# Editing an antibody Fv against the FAD assembly factor SdhE

Target, SdhE from Rhodobacterales: MIPGENPVTDTETRRKRLKIRAWRRGIKEMDLILGGYADAELAGMDDDQLALFEAVLGENDHDLYSWVTGQTSAPDRFAPLMAALGRRAAGLGR

Starting antibody Fv: VH: QVQLQQPGAELVKPGASVKLSCKASGYKFRYNDIHWVKQRPGHGLEWIGEIDPYRDEINYNEKIQKKATLTADKSSSTAFMQLSSLTSEDSAVYYCARSLLRFIMDVWGAGTTVTVSS VL: DILLTQSPAILSVSPGERVSFSCRASQSVKTNLHWYQQRTNGSPRLLIKYAKQLESGIPSRFSGSGSGTDFTLSINSVESEDIANYYCQQGEKLPLTFGSGTKLEIK

Predicted starting complex, target first:
Amino acid sequence: MIPGENPVTDTETRRKRLKIRAWRRGIKEMDLILGGYADAELAGMDDDQLALFEAVLGENDHDLYSWVTGQTSAPDRFAPLMAALGRRAAGLGR
Amino acid sequence: QVQLQQPGAELVKPGASVKLSCKASGYKFRYNDIHWVKQRPGHGLEWIGEIDPYRDEINYNEKIQKKATLTADKSSSTAFMQLSSLTSEDSAVYYCARSLLRFIMDVWGAGTTVTVSS
Amino acid sequence: DILLTQSPAILSVSPGERVSFSCRASQSVKTNLHWYQQRTNGSPRLLIKYAKQLESGIPSRFSGSGSGTDFTLSINSVESEDIANYYCQQGEKLPLTFGSGTKLEIK
């Protein structure tokens, strides 16, 4: 590894991987919610935000769907991201 | 304004087919499912099926006789239901409805009244 | 199929009264139970989603409760514009099914 190369390139690679995961969900609505969020927000995420988003992408799609639609409560650590995803879910009809 | 536009009426002879349209406006057509619901006079609501223009997937109600073929034209934002081999049992109002989220029908068309008569 | 049984078939009440509509599912639908209003010659109108969540633009006199198999739609003070048929619909399992409906009449 060449010194001075690649914290940016590794982060860009990580963002590409997360974008793919966001768009490949078991529920079509989760594709649109998570993938759309990734398209809009991934480029601006810092490392802590990327880690949080990655943790959310690791959750079960039926659980995520239940949380973003307000049917059940998300774990507290996800609350800020769930609010944003919930707003995106509401916007799908537009 | 989200809207689904349906023709008001269709008069059809027994044994014929009819193709009902549902033109969507005010939202991104590809992102929401279109459902079709039958209502005979004095009867409740019966789900016929749905088409998902995002994945090009169709689900039909497998518990009733198949009369319907669902299609969509994304370029015109229009869903279609073709009803075939019509009998008097097919005389009904047919609604299209979109689902904002999984299996919730939040916007409905005004319905098309199909009358099957010789 | 998940059968939705609505009772009673007809509710007849005076203006201003509280009224409740029952919907019972033949198996659990969790909170995937939605309520629609249909006025004479009108299209269905979404009132309540996910058992309890009031749809935007629906008057606050409408409310929903329940989970699993037993669900209730309530109007806390009935108005003349509420004369309609009311249907429940489950979204838990295909095929989607509707209840047979309850007609609300005003004396």
């Amino acid at each position: 590894m060449i010194p001075g190369e690649n914290p940016v390139t590794d982060t860009e690679t990580r963002r590409k991987r997360l974008k793919i995961r966001a768009w490949r969900r078991g529920i079509k609505e989760m594709d649109l919610i998570l993938g759309g969020y990734a398209d809009a927000e991934l480029a601006g995420m810092d490392d802590d935000q990327l880690a949080l988003f990655e943790a959310v992408l690791g959750e079960n799609d039926h659980d995520l769907y239940s949380w973003v639609t307000g049917q059940t409560s998300a774990p507290d650590r996800f609350a800020p991201l769930m609010a944003a995803l919930g707003r995106r879910a509401a916007g799908l009809g537009r | 304004q989200v809207q689904l536009q349906q023709p008001g009426a269709e008069l059809v002879k027994p044994g014929a087919s009819v193709k009902l349209s549902c033109k969507a406006s005010g939202y991104k057509f590809r992102y929401n499912d279109i459902h079709w619901v039958k209502q005979r006079p004095g009867h409740g609501l019966e789900w016929i099926g749905e088409i998902d223009p995002y994945r090009d997937e169709i689900n039909y109600n497998e518990k009733i006789q198949k009369k319907a073929t669902l299609t969509a034209d994304k370029s015109s934002s229009t869903a279609f239901m073709q009803l075939s081999s019509l009998t008097s049992e097919d005389s009904a109002v047919y609604y299209c409805a979109r689902s904002l989220l999984r299996f919730i029908m939040d916007v409905w068309g005004a319905g098309t009244t199909v009358t099957v008569s010789s | 199929d998940i059968l939705l049984t609505q009772s009673p078939a007809i509710l007849s009440v005076s203006p201003g009264e509280r009224v409740s509509f029952s919907c019972r599912a033949s198996q659990s639908v969790k909170t995937n139970l939605h309520w629609y209003q249909q006025r004479t010659n009108g299209s269905p109108r979404l009132l309540i989603k996910y058992a309890k969540q009031l749809e935007s633009g629906i008057p606050s006199r409408f409310s929903g409760s329940g989970s699993g198999t037993d669900f209730t739609l309530s109007i806390n003070s009935v108005e003349s514009e509420d004369i309609a048929n009311y249907y429940c619909q489950q979204g838990e399992k295909l095929p989607l099914t509707f209840g047979s409906g309850t007609k609300l009449e005003i004396k």

The site on SdhE combines a charged stretch from Arg25 to Leu32, a patch around Tyr65, Thr69 and Gln71, and the tail from Leu92 to Arg94. The heavy chain meets all three, while the light chain sits against the Tyr65 patch. Residues are numbered sequentially along each chain, not by an antibody scheme. All structures and binding effects here are computed estimates that would need testing in the lab.

## Trial 1

Heavy-chain Y27F with light-chain Y50G underperforms the starting design badly in silico. Light-chain Tyr50 normally hydrogen-bonds to target Tyr65 and rests against Thr69 and Gln71, which glycine has no side chain to do. The heavy-chain edit removes only a hydroxyl from a ring touching target Arg94. Losing Tyr50 seems the likelier cause, but the variant has no reliable pose to confirm it.

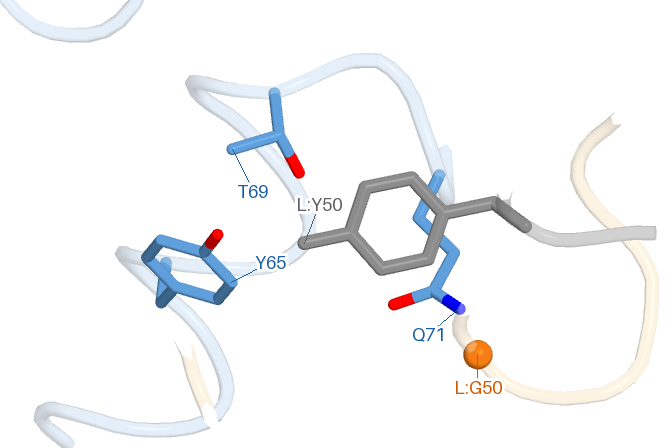
Light-chain Y50G beside target Tyr65, Thr69 and Gln71, with the old side chain gray, the new one orange and target residues blue. Only one of the repeated predictions is pictured each time, with dashes for its possible hydrogen bonds; a bond that most other predictions lack is treated as absent in the text.

## Trial 2

Heavy-chain R55Y and R102P, plus light-chain T31G, are predicted to weaken binding sharply, and the complex cannot be placed with confidence. Tyrosine cannot reproduce heavy-chain Arg55's salt bridge to target Asp31. Proline lacks a backbone NH, potentially disrupting Arg102's backbone hydrogen bond to target Tyr65. Glycine removes the light-chain hydroxyl available to target Gln71. Any of these could matter.

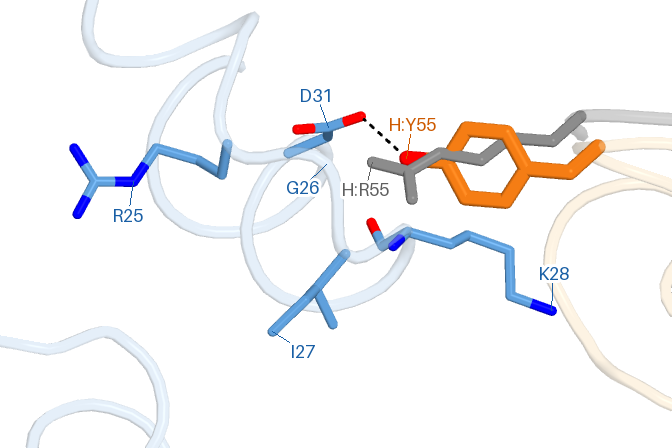
Heavy-chain R55Y with target Arg25, Gly26, Ile27, Lys28 and Asp31.

## Trial 3

The combination of heavy-chain Y27L and D52Y with light-chain N32I is far inferior by the score. No dependable pose emerges. Heavy-chain Asp52 forms a salt bridge with target Lys28, so a bulky, neutral ring there is a natural suspect. The other edits change the contact with target Arg94 and a residue that only grazes Gln71.

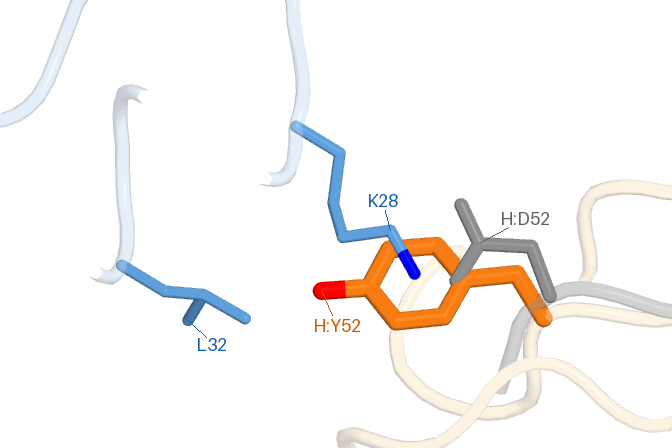
Heavy-chain D52Y near target Lys28 and Leu32, with the variant laid onto the earlier design's pose.

## Trial 4

With heavy-chain D33S and R98G, the variant outperforms the starting design in silico. Heavy-chain Asp33 pairs with target Lys28 but also lies near the negatively charged Glu29. Serine keeps a hydrogen bond to Lys28 without that repulsion, and heavy-chain Arg102 gains a salt bridge to Glu29.

Gly98 gives up the arginine's contacts with target Gly93, and heavy-chain Leu101 eases away from Tyr65. Charge relief plausibly outweighs these losses, though neither edit is tested alone. Both carry forward.

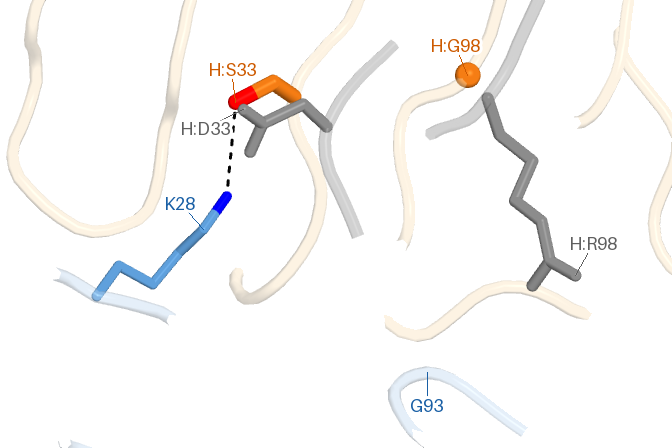
Heavy-chain D33S and R98G with target Lys28 and Gly93.

## Trial 5

Heavy-chain Y31L, R55F and R102F fall far short of the best design so far in silico. The phenylalanines can form neither Arg55's salt bridge to target Asp31 nor Arg102's to Glu29, while leucine replaces a ring lying against target Leu32. The pose is too uncertain to inspect, but hydrophobic rings seem poor partners for this acidic surface.

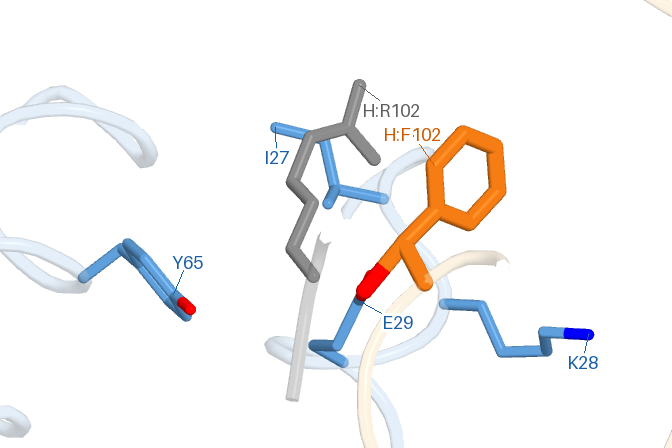
Heavy-chain R102F with target Ile27, Lys28, Glu29 and Tyr65.

## Trial 6

Binding is predicted to weaken greatly with heavy-chain Y54W, L100Y and L101Y. Tyr54 nestles against target Lys28, Asp31 and Leu32 and hydrogen-bonds to Asp31, whereas tryptophan is larger and holds its donor elsewhere. Both leucines only brush the target, including Glu29 and Leu92. Enlarging all three may crowd the interface, although no trustworthy pose shows this.

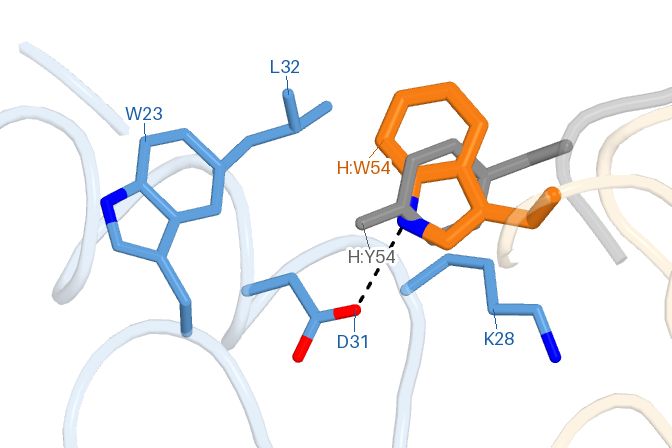
Heavy-chain Y54W with target Trp23, Lys28, Asp31 and Leu32.

## Trial 7

Heavy-chain K28I and Y54H, together with light-chain Q53R, are markedly inferior by the score, with no well-defined binding mode. Histidine has less reach than heavy-chain Tyr54 and may miss target Asp31. Light-chain Gln53 hydrogen-bonds to the backbone of target Thr69, a spacing the longer arginine may not suit. Heavy-chain Lys28 has only faint contact with the target's tail.

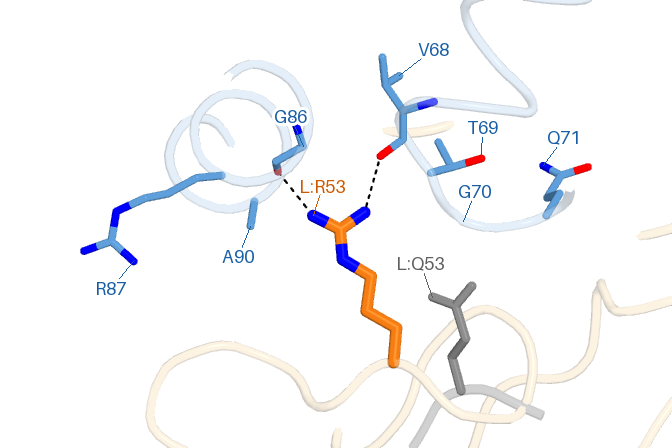
Light-chain Q53R with nearby target residues, including Thr69, Gly70, Gln71 and Arg87.

## Trial 8

The heavy-chain trio R55F, L100K and R102L underperforms by a wide margin in silico. Both salt-bridging arginines go, and phenylalanine cannot supply Arg55's hydrogen bonds to the backbone of target Arg25 and Gly26. Lys100 adds positive charge at a position near both target Glu29 and Arg94. Without a credible pose, the effects cannot be separated.

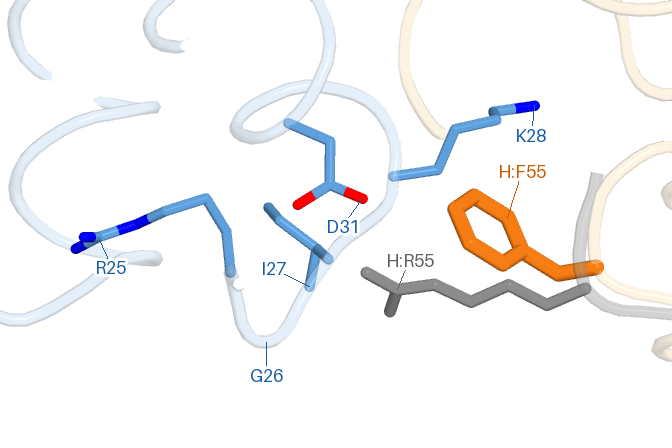
Heavy-chain R55F near target Arg25, Gly26, Ile27, Lys28 and Asp31, with the variant laid onto the earlier design's pose.

## Trial 9

Heavy-chain Y31H, G98R and L100P are predicted to strengthen binding over the best design so far. Pro100 settles against target Leu92, which the leucine only skimmed, and its ring may also stiffen CDR-H3. The restored Arg98 again touches target Gly93 and hydrogen-bonds to its backbone. His31 keeps the contact with target Leu32 but loses a backbone hydrogen bond to Lys28.

Nearby, heavy-chain Leu101 returns to target Tyr65, and Arg102 trades its salt bridge with Glu29 for a backbone hydrogen bond. A better-seated CDR-H3 is a reasonable explanation, but the credit is shared. All three edits carry forward, alongside Ser33.

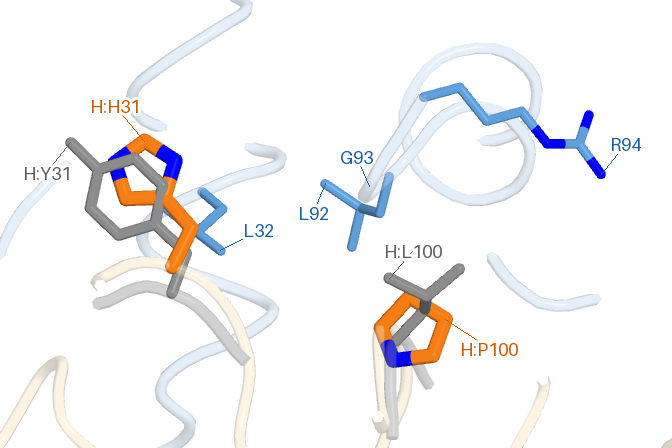
Heavy-chain L100P and Y31H with target Leu32, Leu92, Gly93 and Arg94.

## Trial 10

Pairing heavy-chain R102I with light-chain Y50W gives a design inferior by the score to the best so far. Ile102 still meets target Glu29 and Tyr65 but loses the Ile27 contact and the backbone hydrogen bond to Glu29. Trp50 covers the Tyr65 patch without the tyrosine's hydrogen bond. Light-chain Thr31 also stops bonding to target Gln71, and heavy-chain Tyr54 pulls away from Leu32. Hydrophobic contact apparently does not make up the difference.

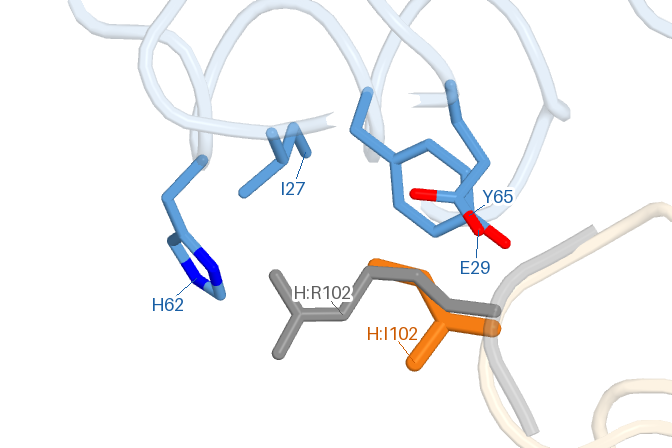
Heavy-chain R102I with target Ile27, Glu29, His62 and Tyr65.

## Trial 11

Heavy-chain S33D and R102I with light-chain Y50W also underperform the best design so far in silico. Ile102 and Trp50 shed the same contacts as before. Asp33 recovers its salt bridge to target Lys28, along with its unfavorable closeness to Glu29. That bridge is not enough to rescue the other two edits.

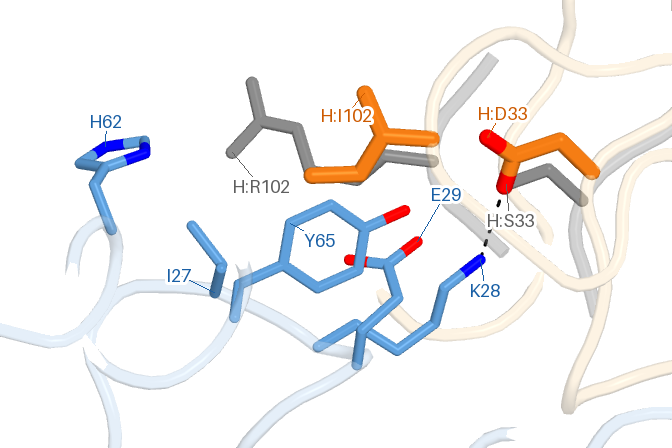
Heavy-chain R102I and S33D with target Ile27, Lys28, Glu29, His62 and Tyr65.

## Trial 12

Heavy-chain Y27V and Y54F, combined with light-chain E55P, are predicted to weaken binding. Phe54 retains the ring contacts with target Lys28, Asp31 and Leu32, but has no hydroxyl to bond to Asp31. Heavy-chain position 27 is peripheral before and after, and light-chain Pro55 loses a marginal contact with target Arg94. The missing hydrogen bond is the clearest candidate, though proline could also reshape CDR-L2.

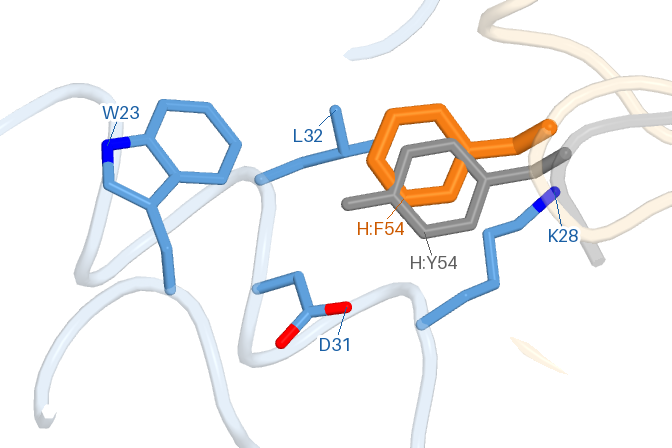
Heavy-chain Y54F with target Trp23, Lys28, Asp31 and Leu32.

## Trial 13

Light-chain Y50F, Q53N and S56T prove inferior by the score. Phe50 stays against target Thr69 and Gln71 but cannot hydrogen-bond to Tyr65. Asn53, one carbon shorter than glutamine, no longer bonds to the Thr69 backbone, and Thr56 loses a fleeting contact with target Arg94. Heavy-chain Leu101 gains contact with target Leu92 as Tyr54 loses Leu32. These conservative swaps suggest that the light chain's polar groups need precise placement.

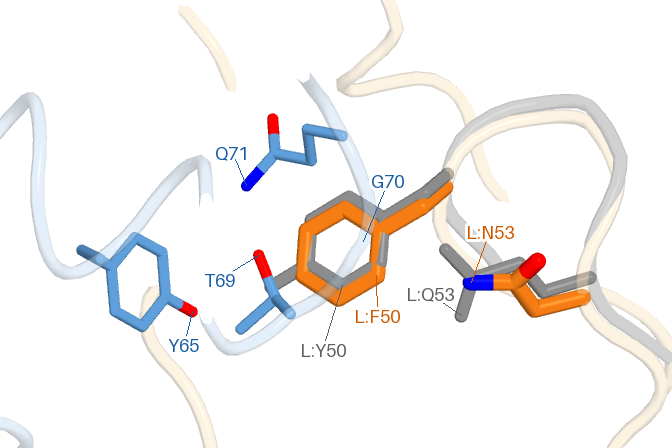
Light-chain Y50F and Q53N with target Tyr65, Thr69, Gly70 and Gln71.

## Trial 14

For heavy-chain R55W with light-chain Y50L, predicted binding weakens drastically and the pose becomes unreliable. Tryptophan cannot match Arg55's combination of a salt bridge to target Asp31 and hydrogen bonds to the Arg25 and Gly26 backbone. Leucine removes both the ring and the hydroxyl that light-chain Tyr50 presents to the Tyr65 patch. Separate parts of the interface are disturbed at once.

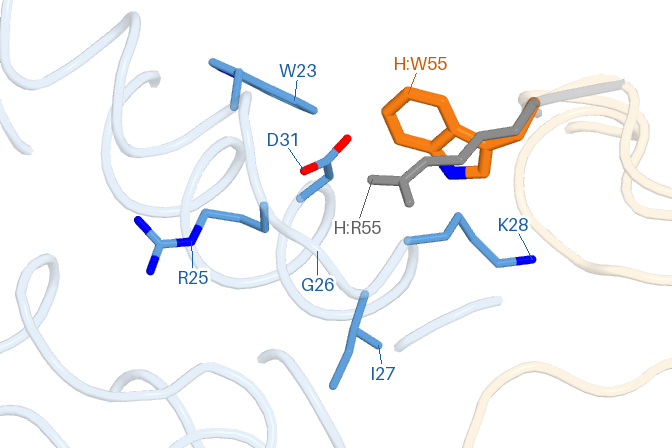
Heavy-chain R55W near target Trp23, Arg25, Gly26, Ile27, Lys28 and Asp31, with the variant laid onto the earlier design's pose.

## Trial 15

Heavy-chain N32G and R102S underperform severely in silico, leaving no convincing arrangement of the complex. Serine is probably too short to span target Ile27, Glu29 and Tyr65 as Arg102 does. Heavy-chain Asn32 hardly contacts the target, so any cost of glycine there may come from a looser CDR-H1, which the contacts cannot show.

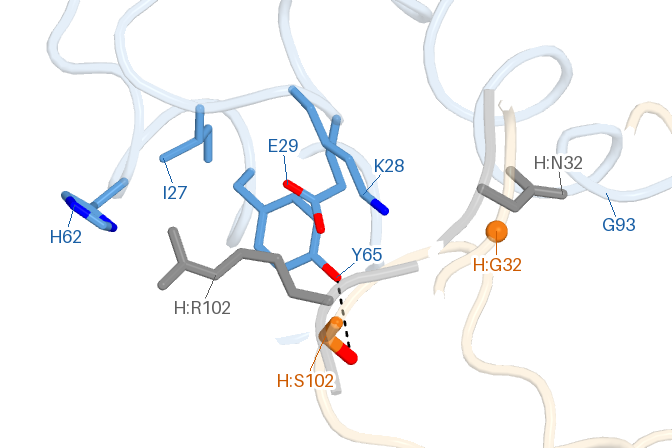
Heavy-chain R102S and N32G with target Ile27, Lys28, Glu29, His62, Tyr65 and Gly93.

## Trial 16

A variant carrying heavy-chain N32D, P100L and R102H is far inferior by the score. Leu100 undoes the proline lying against target Leu92, His102 is shorter than arginine and mostly neutral, and Asp32 brings negative charge back into CDR-H1. Leucine at 100 was compatible with a defined pose earlier, so it is unlikely to explain the lack of one here by itself.

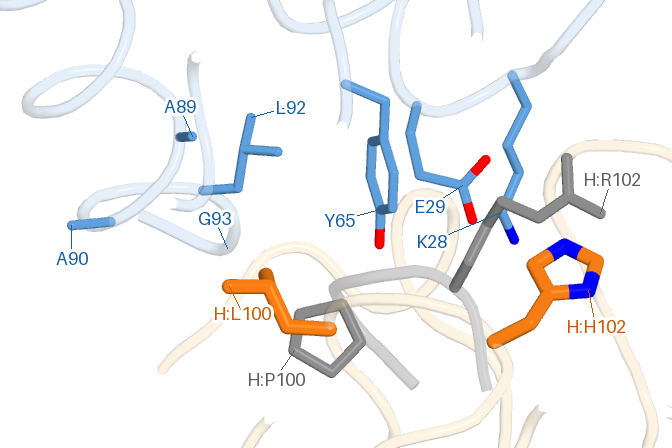
Heavy-chain R102H and P100L with target Lys28, Glu29, Tyr65, Ala89, Ala90, Leu92 and Gly93.

## Trial 17

Heavy-chain S33D with R102M is predicted to weaken binding relative to the best design so far. Long, flexible methionine preserves the arginine's contacts with target Ile27, Glu29 and Tyr65, including the backbone hydrogen bonds. Asp33 bridges to target Lys28 but again sits near Glu29, and heavy-chain Tyr54 loses contact with Leu32. Renewed repulsion, the loss of positive charge near Glu29, or both could be responsible.

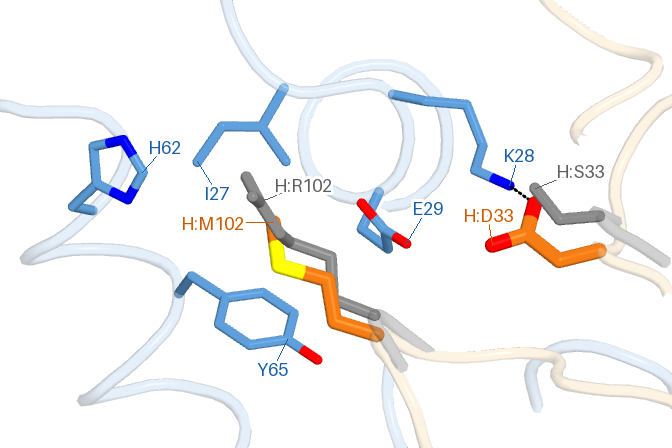
Heavy-chain R102M and S33D with target Ile27, Lys28, Glu29, His62 and Tyr65.

## What SdhE wants from a binder

The overall best is the design from trial 9, which differs from the start by heavy-chain Y31H, D33S and L100P. It far outperforms the start in silico, and its predicted interface is moderately confident.

Final sequence: VH: QVQLQQPGAELVKPGASVKLSCKASGYKFRHNSIHWVKQRPGHGLEWIGEIDPYRDEINYNEKIQKKATLTADKSSSTAFMQLSSLTSEDSAVYYCARSPLRFIMDVWGAGTTVTVSS VL: DILLTQSPAILSVSPGERVSFSCRASQSVKTNLHWYQQRTNGSPRLLIKYAKQLESGIPSRFSGSGSGTDFTLSINSVESEDIANYYCQQGEKLPLTFGSGTKLEIK

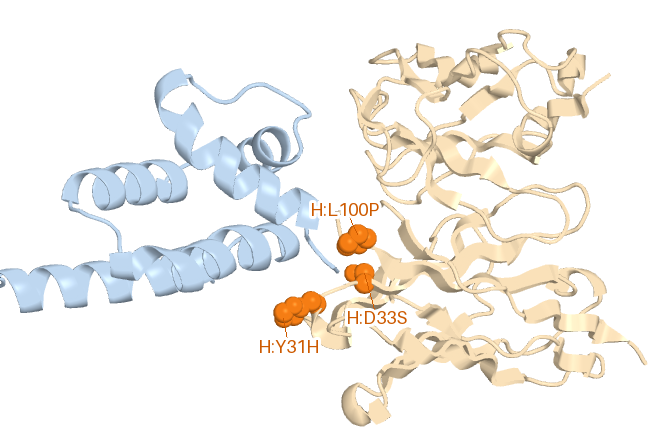
The whole final complex, with the target pale blue, the binder pale orange and side chains that differ from the start as orange spheres.

Along the charged stretch, the predictions favor heavy-chain Asp52 pairing with target Lys28, Tyr54 offering a ring and a hydroxyl, and Arg55 reaching Asp31 and the neighboring backbone. Heavy-chain position 33 appears best small, polar and neutral, so it can engage Lys28 without repelling Glu29. Histidine at heavy-chain 31 suffices to cover target Leu32.

In CDR-H3, they favor Arg98 at target Gly93, a compact proline at 100 against Leu92, Leu101 against Tyr65, and a long side chain at 102, preferably arginine. On the light chain, Thr31, Tyr50 and Gln53 supply hydrogen bonds to target Gln71, Tyr65 and Thr69, respectively.

The predictions argue against aromatic replacements for heavy-chain Arg55 or Arg102, an acid beside target Glu29, and removing the hydroxyl from heavy-chain Tyr54 or light-chain Tyr50. Because every trial combines edits, these preferences remain inferences about individual positions.